Designing a minibinder for a Bacteroidota NLP/P60 protein

The target is an NLP/P60 protein from Bacteroidota, a member of a family best known for cleaving the peptides of bacterial cell walls.

Target sequence: MPLNVYNQQAVDQIISKRELVLQNAEKYLGLRYRSKVEKAIFDCSGFVKYILAKVDTRVTRSSVTQIHDGKRVKEVKDARPGDIIVFKGRNQHNNRPGHVGLVHHFQNDTLYFIHSSVSKGITIDHLYEPYYKNRFLQIRDVIGTE

The starting design is a helical minibinder of 67 residues: DIYDRMDRLFERAKRVLPPREYRKFLRRADRVFSKLERDEISDRQFRRRVKRIRKFYRKLKRETRRQ

Backbone model:
């Protein structure tokens, strides 16, 4: 059945906030900071807040408080696109949140997340890389059912 | 550790305070941690502001009990 104006409107209405989060976040893949202002806006937690704001989802600004936004996702397998994934900082023996990203997708039972990395800019990484695996803290559902 | 104490306070505040008061508390704490993350305050200033966050929690808790 070919799409027409009514079908396109219905399809647009079905597109979830979670898909819009991914679409908006993906626009920035590969972006690296060029100025101090861009660096201040696009640190890890700022990027999360910025993208979620585009779908009218308000979260706090710091990684330390973002672990307290929304509801905890009890199991990694229950994470959904647009959930916040929270990690420790550089010192993995310190449980203080220091890094965050947005859940992107699963591939072969591996969770992928999009985030603002200091070394790589806006990029997608996966949870079972040793660095992120050893620093994982929580996943937070800030969008809900929509 | 000061963060460990604050983490326990966040969890307690979520259980004890009504949702509106919890959001006020969280927003106040967010301002302080955001400044620390951006290197806008020293460790000494951070420790002082954490004490103010604890006092703010106690104030909100007292106000909730009077209702």

The site centers on a short target helix bearing Val64, Thr65 and His68. Around it lie the loop residues Thr60, Arg61, Ser62, Asp69, Arg96 and Pro97, and Arg140 on a strand. The binder faces this surface with its first two helices.

Every structure here is a computed model, and every verdict on binding is a prediction drawn from such models, with nothing measured. Each mutant is made from the parent, meaning the best design so far, and is compared with it.

1. Does S34T improve binding, or is it a liability? It is predicted to improve binding. Ser34, on the binder's second helix, only grazes the target's Arg61 and Ser62, and threonine does the same. The added methyl group may fill a little space while the hydroxyl is kept, but the contacts do not explain the gain. S34T is carried forward.

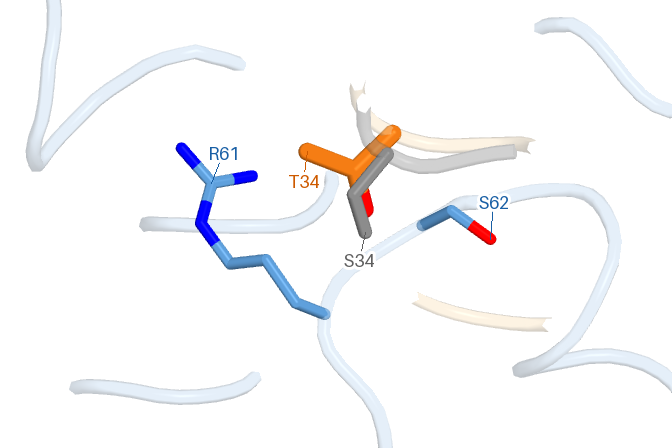
S34T beside the target's Arg61 and Ser62, with the old side chain gray, the new one orange and target residues blue. Throughout, dashed lines are the polar contacts of just the one model drawn; some don't hold up in repeat predictions, and the text doesn't count them.

2. Does T34N favor or disfavor binding to the target? It strongly disfavors it in the prediction. Where threonine brushes the target's Arg61 and Ser62, asparagine leaves the binder with no reliable placement. Its larger amide may fit poorly in a spot that accepts small hydroxyl side chains. Thr34 stays.

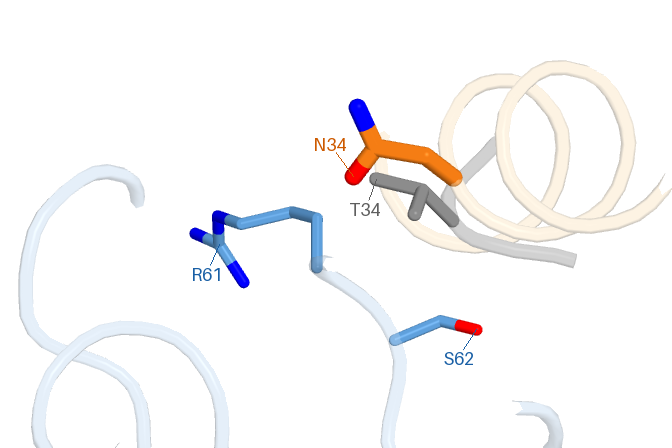
T34N with the target's Arg61 and Ser62.

3. True or false: E37D would boost the binder's affinity? False; predicted affinity falls sharply. Glu37, on the second helix, lies against the target's Ser62 and, in the starting model, hydrogen-bonds to Ser63 and the backbone of Ser63 and Val64. The mutant cannot be docked with confidence. Aspartate has the same charge but is one carbon shorter, so reach probably matters. Glu37 is retained.

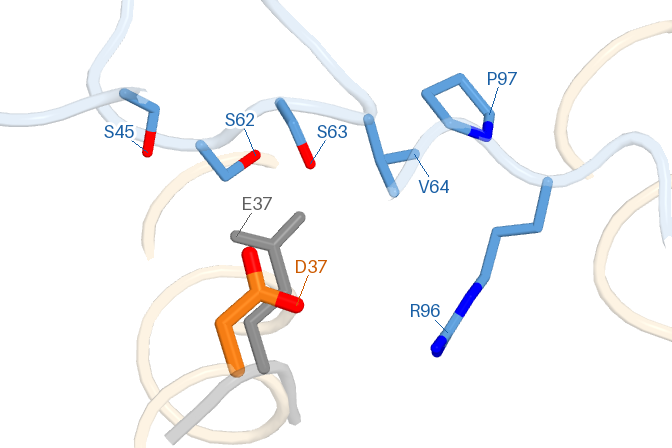
E37D with nearby target residues, including Ser62, Ser63 and Val64.

4. Is K14E a help to binding or a liability? The model counts it a help. Lys14, on the first helix, hydrogen-bonds to the backbone of the target's Gly70 but sits near the positively charged Arg140. Glutamate makes no lasting contact in this model, so the gain likely comes from relieving repulsion, which seems to outweigh the lost bond. K14E joins the parent.

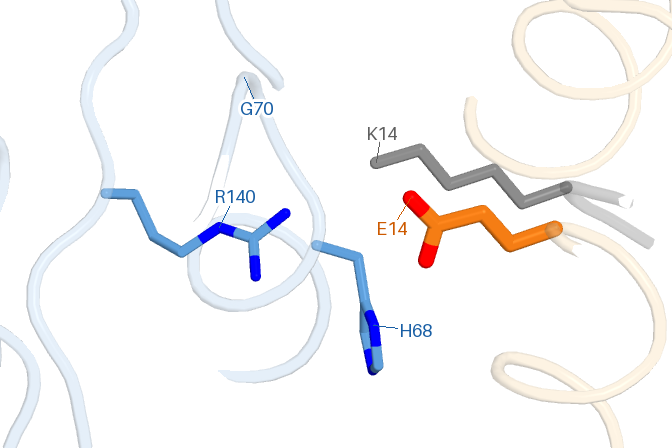
K14E with the target's His68, Gly70 and Arg140.

5. Do F33S and E37D together favor or disfavor binding? They are predicted to disfavor it heavily. In the parent's second helix, Phe33 covers the target's Val64 and Glu37 hydrogen-bonds to Ser63. The mutant has no dependable pose. Serine would give up a hydrophobic contact, but E37D was already very costly alone, so the effect of F33S cannot be separated. Neither is kept.

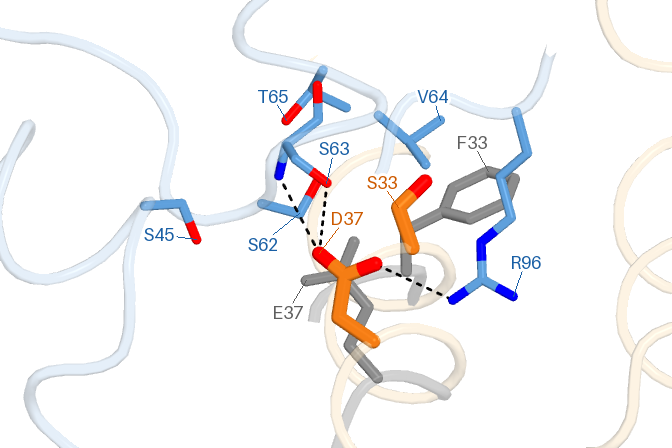
F33S and E37D near the target's Ser62, Ser63, Val64 and Thr65.

6. True or false: L26I with D30E would raise affinity? False; computed affinity drops steeply. Both positions are on the second helix. Leu26 rests against the target's Thr60, Thr65 and His68, while Asp30 hydrogen-bonds to Ser62, Thr65 and the backbone of Arg61 and Ser62. The mutant finds no convincing fit. Isoleucine branches nearer the backbone and glutamate reaches farther, so either could upset a close match. The parent stands.

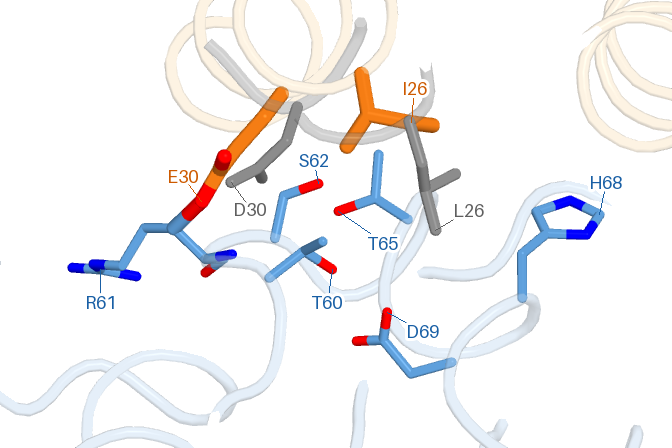
L26I and D30E with target residues including Thr60, Arg61, Ser62, Thr65 and His68.

7. Does E14R improve binding, or is it a liability? It is a predicted liability. Neither glutamate nor arginine holds a stable contact from this first-helix position. Arginine does, however, restore positive charge near the target's Arg140. Since lysine also fares worse than glutamate, charge is the likely explanation. Glu14 remains.

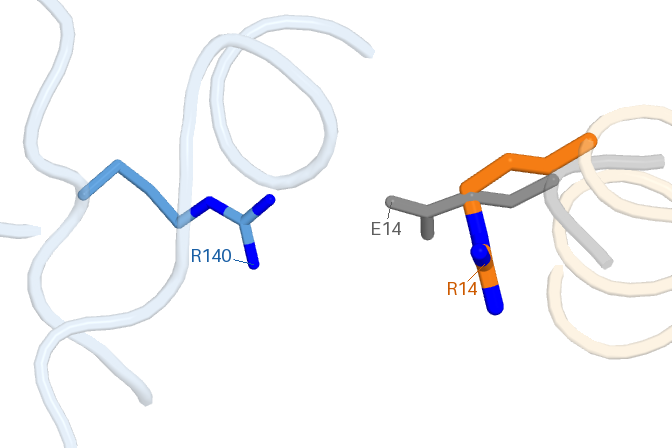
E14R with the target's Arg140.

8. Does Y22R favor or disfavor binding? It markedly disfavors it in the model. Tyr22, early in the second helix, just skims the target's His68. Arginine gains a hydrogen bond to the His68 backbone but brings its charge close to the target's Arg140. Elsewhere, the binder's Tyr3 loses its hold on the target's Val64 and Pro97. Repulsion and a shifted fit plausibly cost more than the new bond supplies, and the change is dropped.

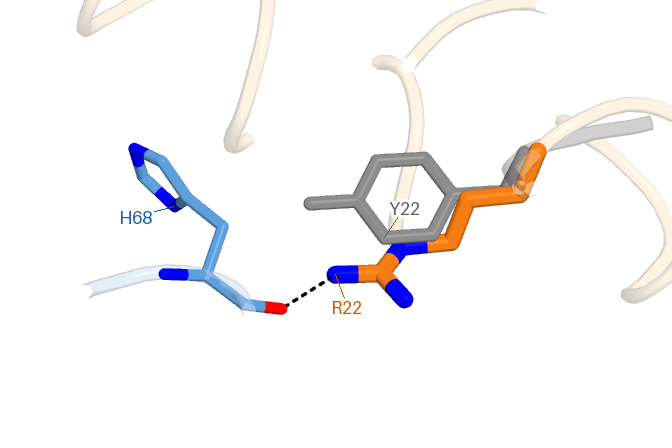
Y22R beside the target's His68.

9. True or false: D7L with E11N would strengthen binding? True, predicted affinity goes up. On the first helix, Asp7 only grazes the target's His68, whereas Leu7 lies against Arg96. Asn11 lightly touches His68, where Glu11 had no regular partner. The binder's Asp1 and Asp4 gain salt bridges to the target's Arg96, and Phe10 gains contact with Val64, although Tyr3 leaves Val64 and Pro97. The helix appears to settle into a better position, but neither change can be credited alone. Both are carried forward.

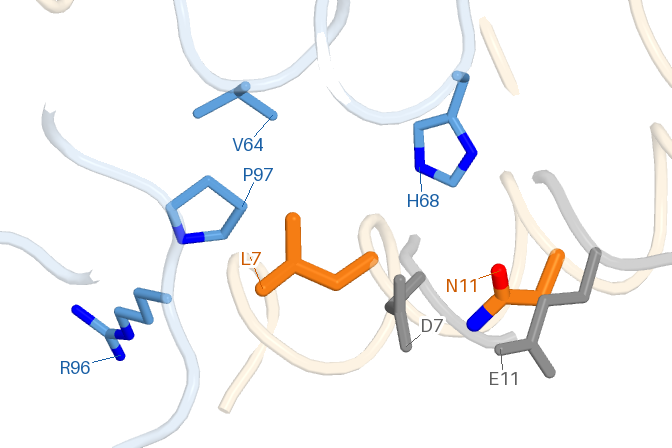
D7L and E11N with the target's Val64, His68, Arg96 and Pro97.

10. Does F10A help binding, or is it a liability? It is a severe liability in the prediction. From the first helix, the Phe10 ring spans the target's Val64, Thr65 and His68. With only a methyl group there, the binder's position becomes uncertain, presumably because this parent depends on that broad contact. The mutant is set aside.

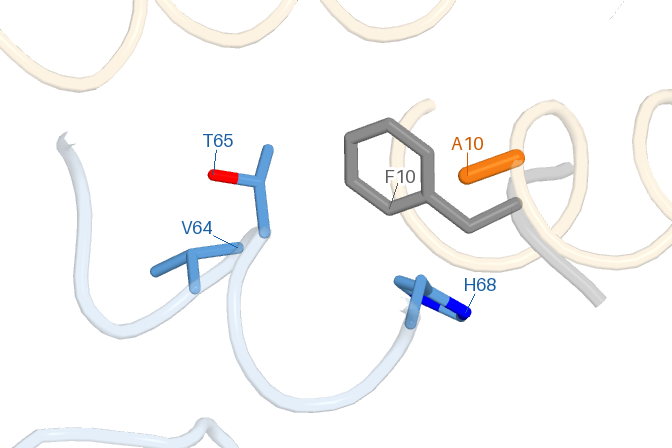
F10A with the target's Val64, Thr65 and His68.

11. Does L7F favor or disfavor binding? It is expected to disfavor it greatly. Leu7 nestles against the target's Arg96, and no trustworthy complex emerges with phenylalanine in its place. Both are hydrophobic, so the larger, rigid ring may simply be a poor shape for this space. Leu7 stays.

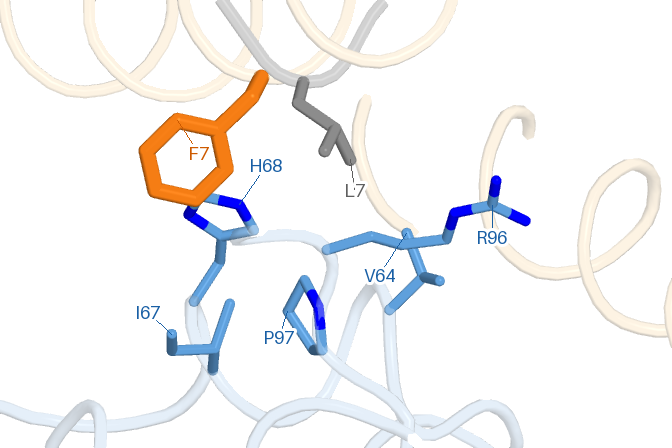
L7F among target residues including Val64, His68 and Arg96.

12. True or false: F10A with Y22F would boost affinity? True, modeled affinity rises. Ala10 keeps contact with the target's His68 but gives up Val64 and Thr65, while Phe22 sits against the histidine that Tyr22 only skimmed. The binder's Leu7 now reaches Val64, and Glu14 hydrogen-bonds to His68. Along the second helix, Glu37 switches its hydrogen bond from the target's Ser63 to Ser62, Asp30 loses its bond to the Ser62 side chain, and Thr34 eases off Arg61. F10A alone was very damaging in this same parent, so Y22F makes the difference, perhaps by letting the helices resettle around His68. Y22F is not tested alone. Both changes enter the parent.

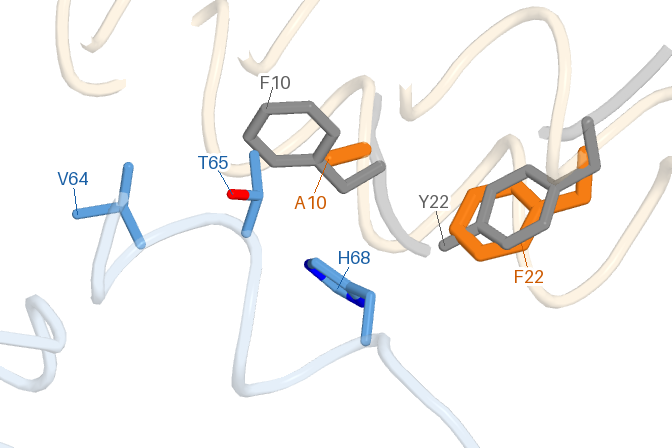
F10A and Y22F with the target's Val64, Thr65 and His68.

13. Does D30L improve binding, or is it a liability? It is a major predicted liability. Asp30 tucks against the target's Thr60, Arg61 and Thr65, hydrogen-bonding to Thr65 and the backbone of Arg61 and Ser62. Leucine's side chain can make none of those bonds, which probably explains why the mutant lacks a credible pose. Asp30 is kept.

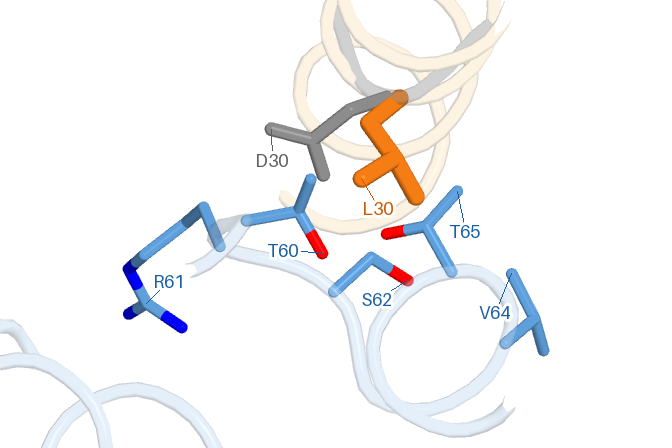
D30L laid onto the parent's pose, near the target's Thr60, Arg61, Ser62 and Thr65.

14. Do P18A and E21L favor or disfavor binding? They do neither, with predicted binding about level. Pro18 is in the loop between the binder's first two helices, and Glu21 is near the start of the second. Neither position keeps contact with the target before or after, which fits the neutral result. The parent is unchanged.

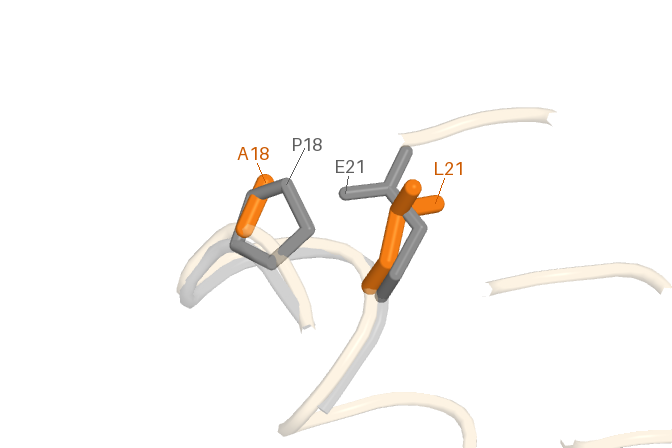
P18A and E21L, with no target residue close enough to be drawn.

15. True or false: N11S with E37Y would increase affinity? False; expected affinity plunges. Asn11 only brushes the target's His68, while Glu37 hydrogen-bonds to Ser62. The model cannot place the mutant securely. Trading a carboxylate for a bulky ring is the likelier cause, given the result for E37D, though N11S may contribute. Both are discarded.

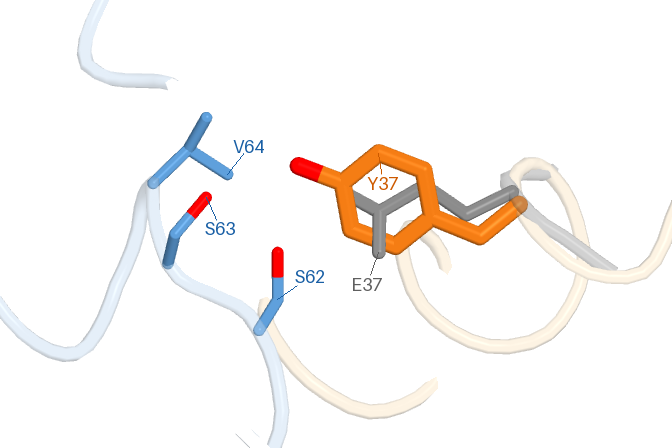
E37Y laid onto the parent's pose, with the target's Ser62, Ser63 and Val64.

16. Do A10G and R38T improve binding, or are they a liability? Together they are a large computed liability. Ala10 touches the target's His68, and Arg38, on the second helix, lies near the like-charged Arg61 of the target. Removing that repulsion might seem useful, yet the mutant has no well-defined pose. Glycine removes the methyl contact and tends to loosen helices, and threonine is also a weaker helix former than arginine, so either may be responsible. Neither is adopted.

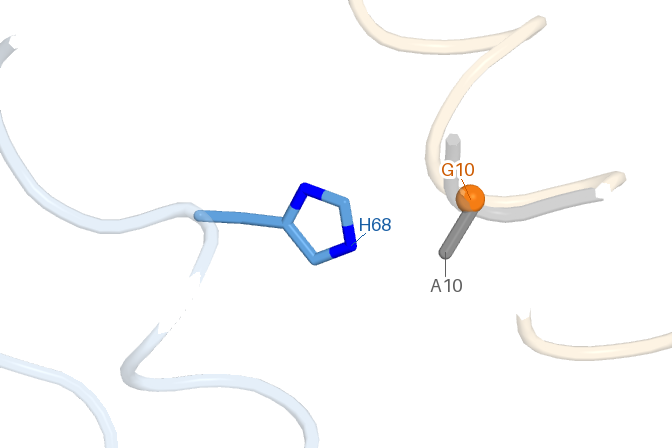
A10G beside the target's His68.

17. Does D30K favor or disfavor binding? It sharply disfavors it in the prediction, leaving no reliable docking. Asp30 accepts hydrogen bonds from the target's Thr65 and the backbone of Arg61 and Ser62. Lysine is a long, positive donor, so it probably cannot satisfy those groups, and it may also repel Arg61. Asp30 stays.

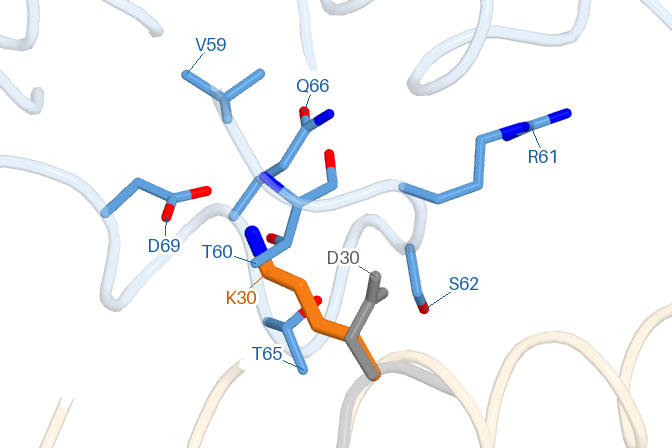
D30K laid onto the parent's pose, among target residues including Thr60, Arg61, Ser62 and Thr65.

18. True or false: L26Y with D30N would boost affinity? False; predicted affinity falls a long way, and the bound arrangement is uncertain. Tyrosine may crowd the space Leu26 fills against the target's Thr60, Thr65 and His68. Asparagine matches Asp30 in size, but loses the charge and swaps an acceptor oxygen for a donor, which could weaken the bonds to Thr65 and the adjoining target loop. The two effects cannot be separated, and the parent is retained.

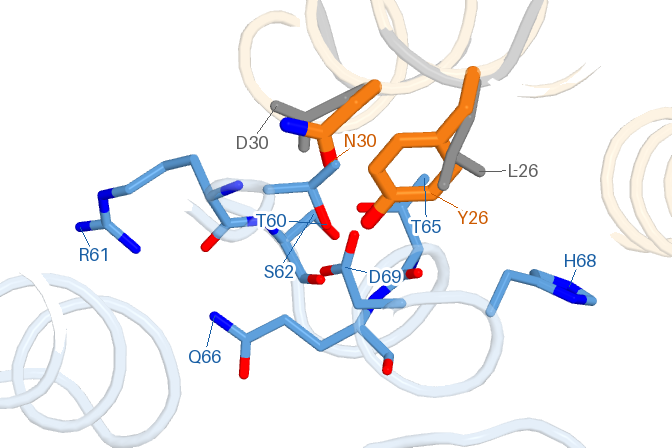
L26Y and D30N laid onto the parent's pose, near the target's Thr60, Arg61, Ser62, Thr65 and His68.

19. Does E37L improve binding, or is it a liability? It is a serious liability in the model. Glu37 hydrogen-bonds to the target's Ser62, which leucine's side chain cannot do, and the mutant settles into no clear pose. Taken with E37D, this suggests that the position needs both a polar tip and enough length to deliver it. Glu37 stays.

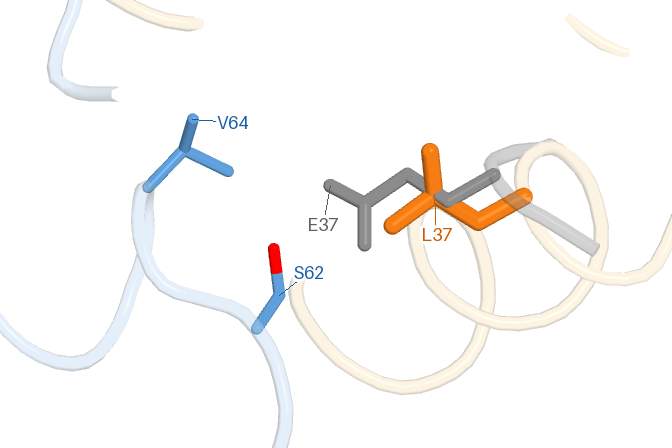
E37L laid onto the parent's pose, with the target's Ser62 and Val64.

The best design overall is mutant 12, which carries D7L, F10A, E11N, K14E, Y22F and S34T. It is predicted to bind far better than the starting design, and its interface is modeled with confidence.

Final sequence: DIYDRMLRLANRAERVLPPREFRKFLRRADRVFTKLERDEISDRQFRRRVKRIRKFYRKLKRETRRQ

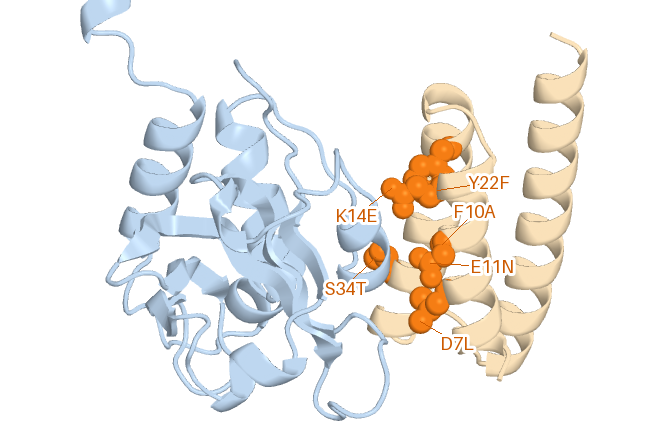
The whole final complex, with the target pale blue, the binder pale orange and side chains that differ from the start as orange spheres.

What does this target want from a binder? The predictions favor acidic side chains of the right length along the target's Arg61 to Thr65 stretch. Binder Asp30 bonds to the loop backbone and Thr65, and Glu37 reaches Ser62. Every mutant that alters either one fares far worse, though several carry a second change. At binder position 34, threonine is preferred to serine, and asparagine is best avoided.

Around the target's short helix, the predictions favor closely fitted nonpolar side chains. Binder Leu7 and Phe33 cover Val64, Leu26 meets Thr60, Thr65 and His68, and Ala10 and Phe22 sit against His68. More bulk is no sure gain, as L7F shows, and alanine at position 10 is favored only with Phe22 alongside it.

At the edges, the predictions favor negative charge facing the target's arginines. In the final model, binder Asp1 and Asp4 form salt bridges with Arg96, which Tyr3 and Leu7 also touch, and Glu14 pairs with Arg140 while hydrogen-bonding to His68. They argue against positive charge at binder positions 14, 22 and 30, and against giving up an established polar contact for a hydrophobic side chain at 30 or 37.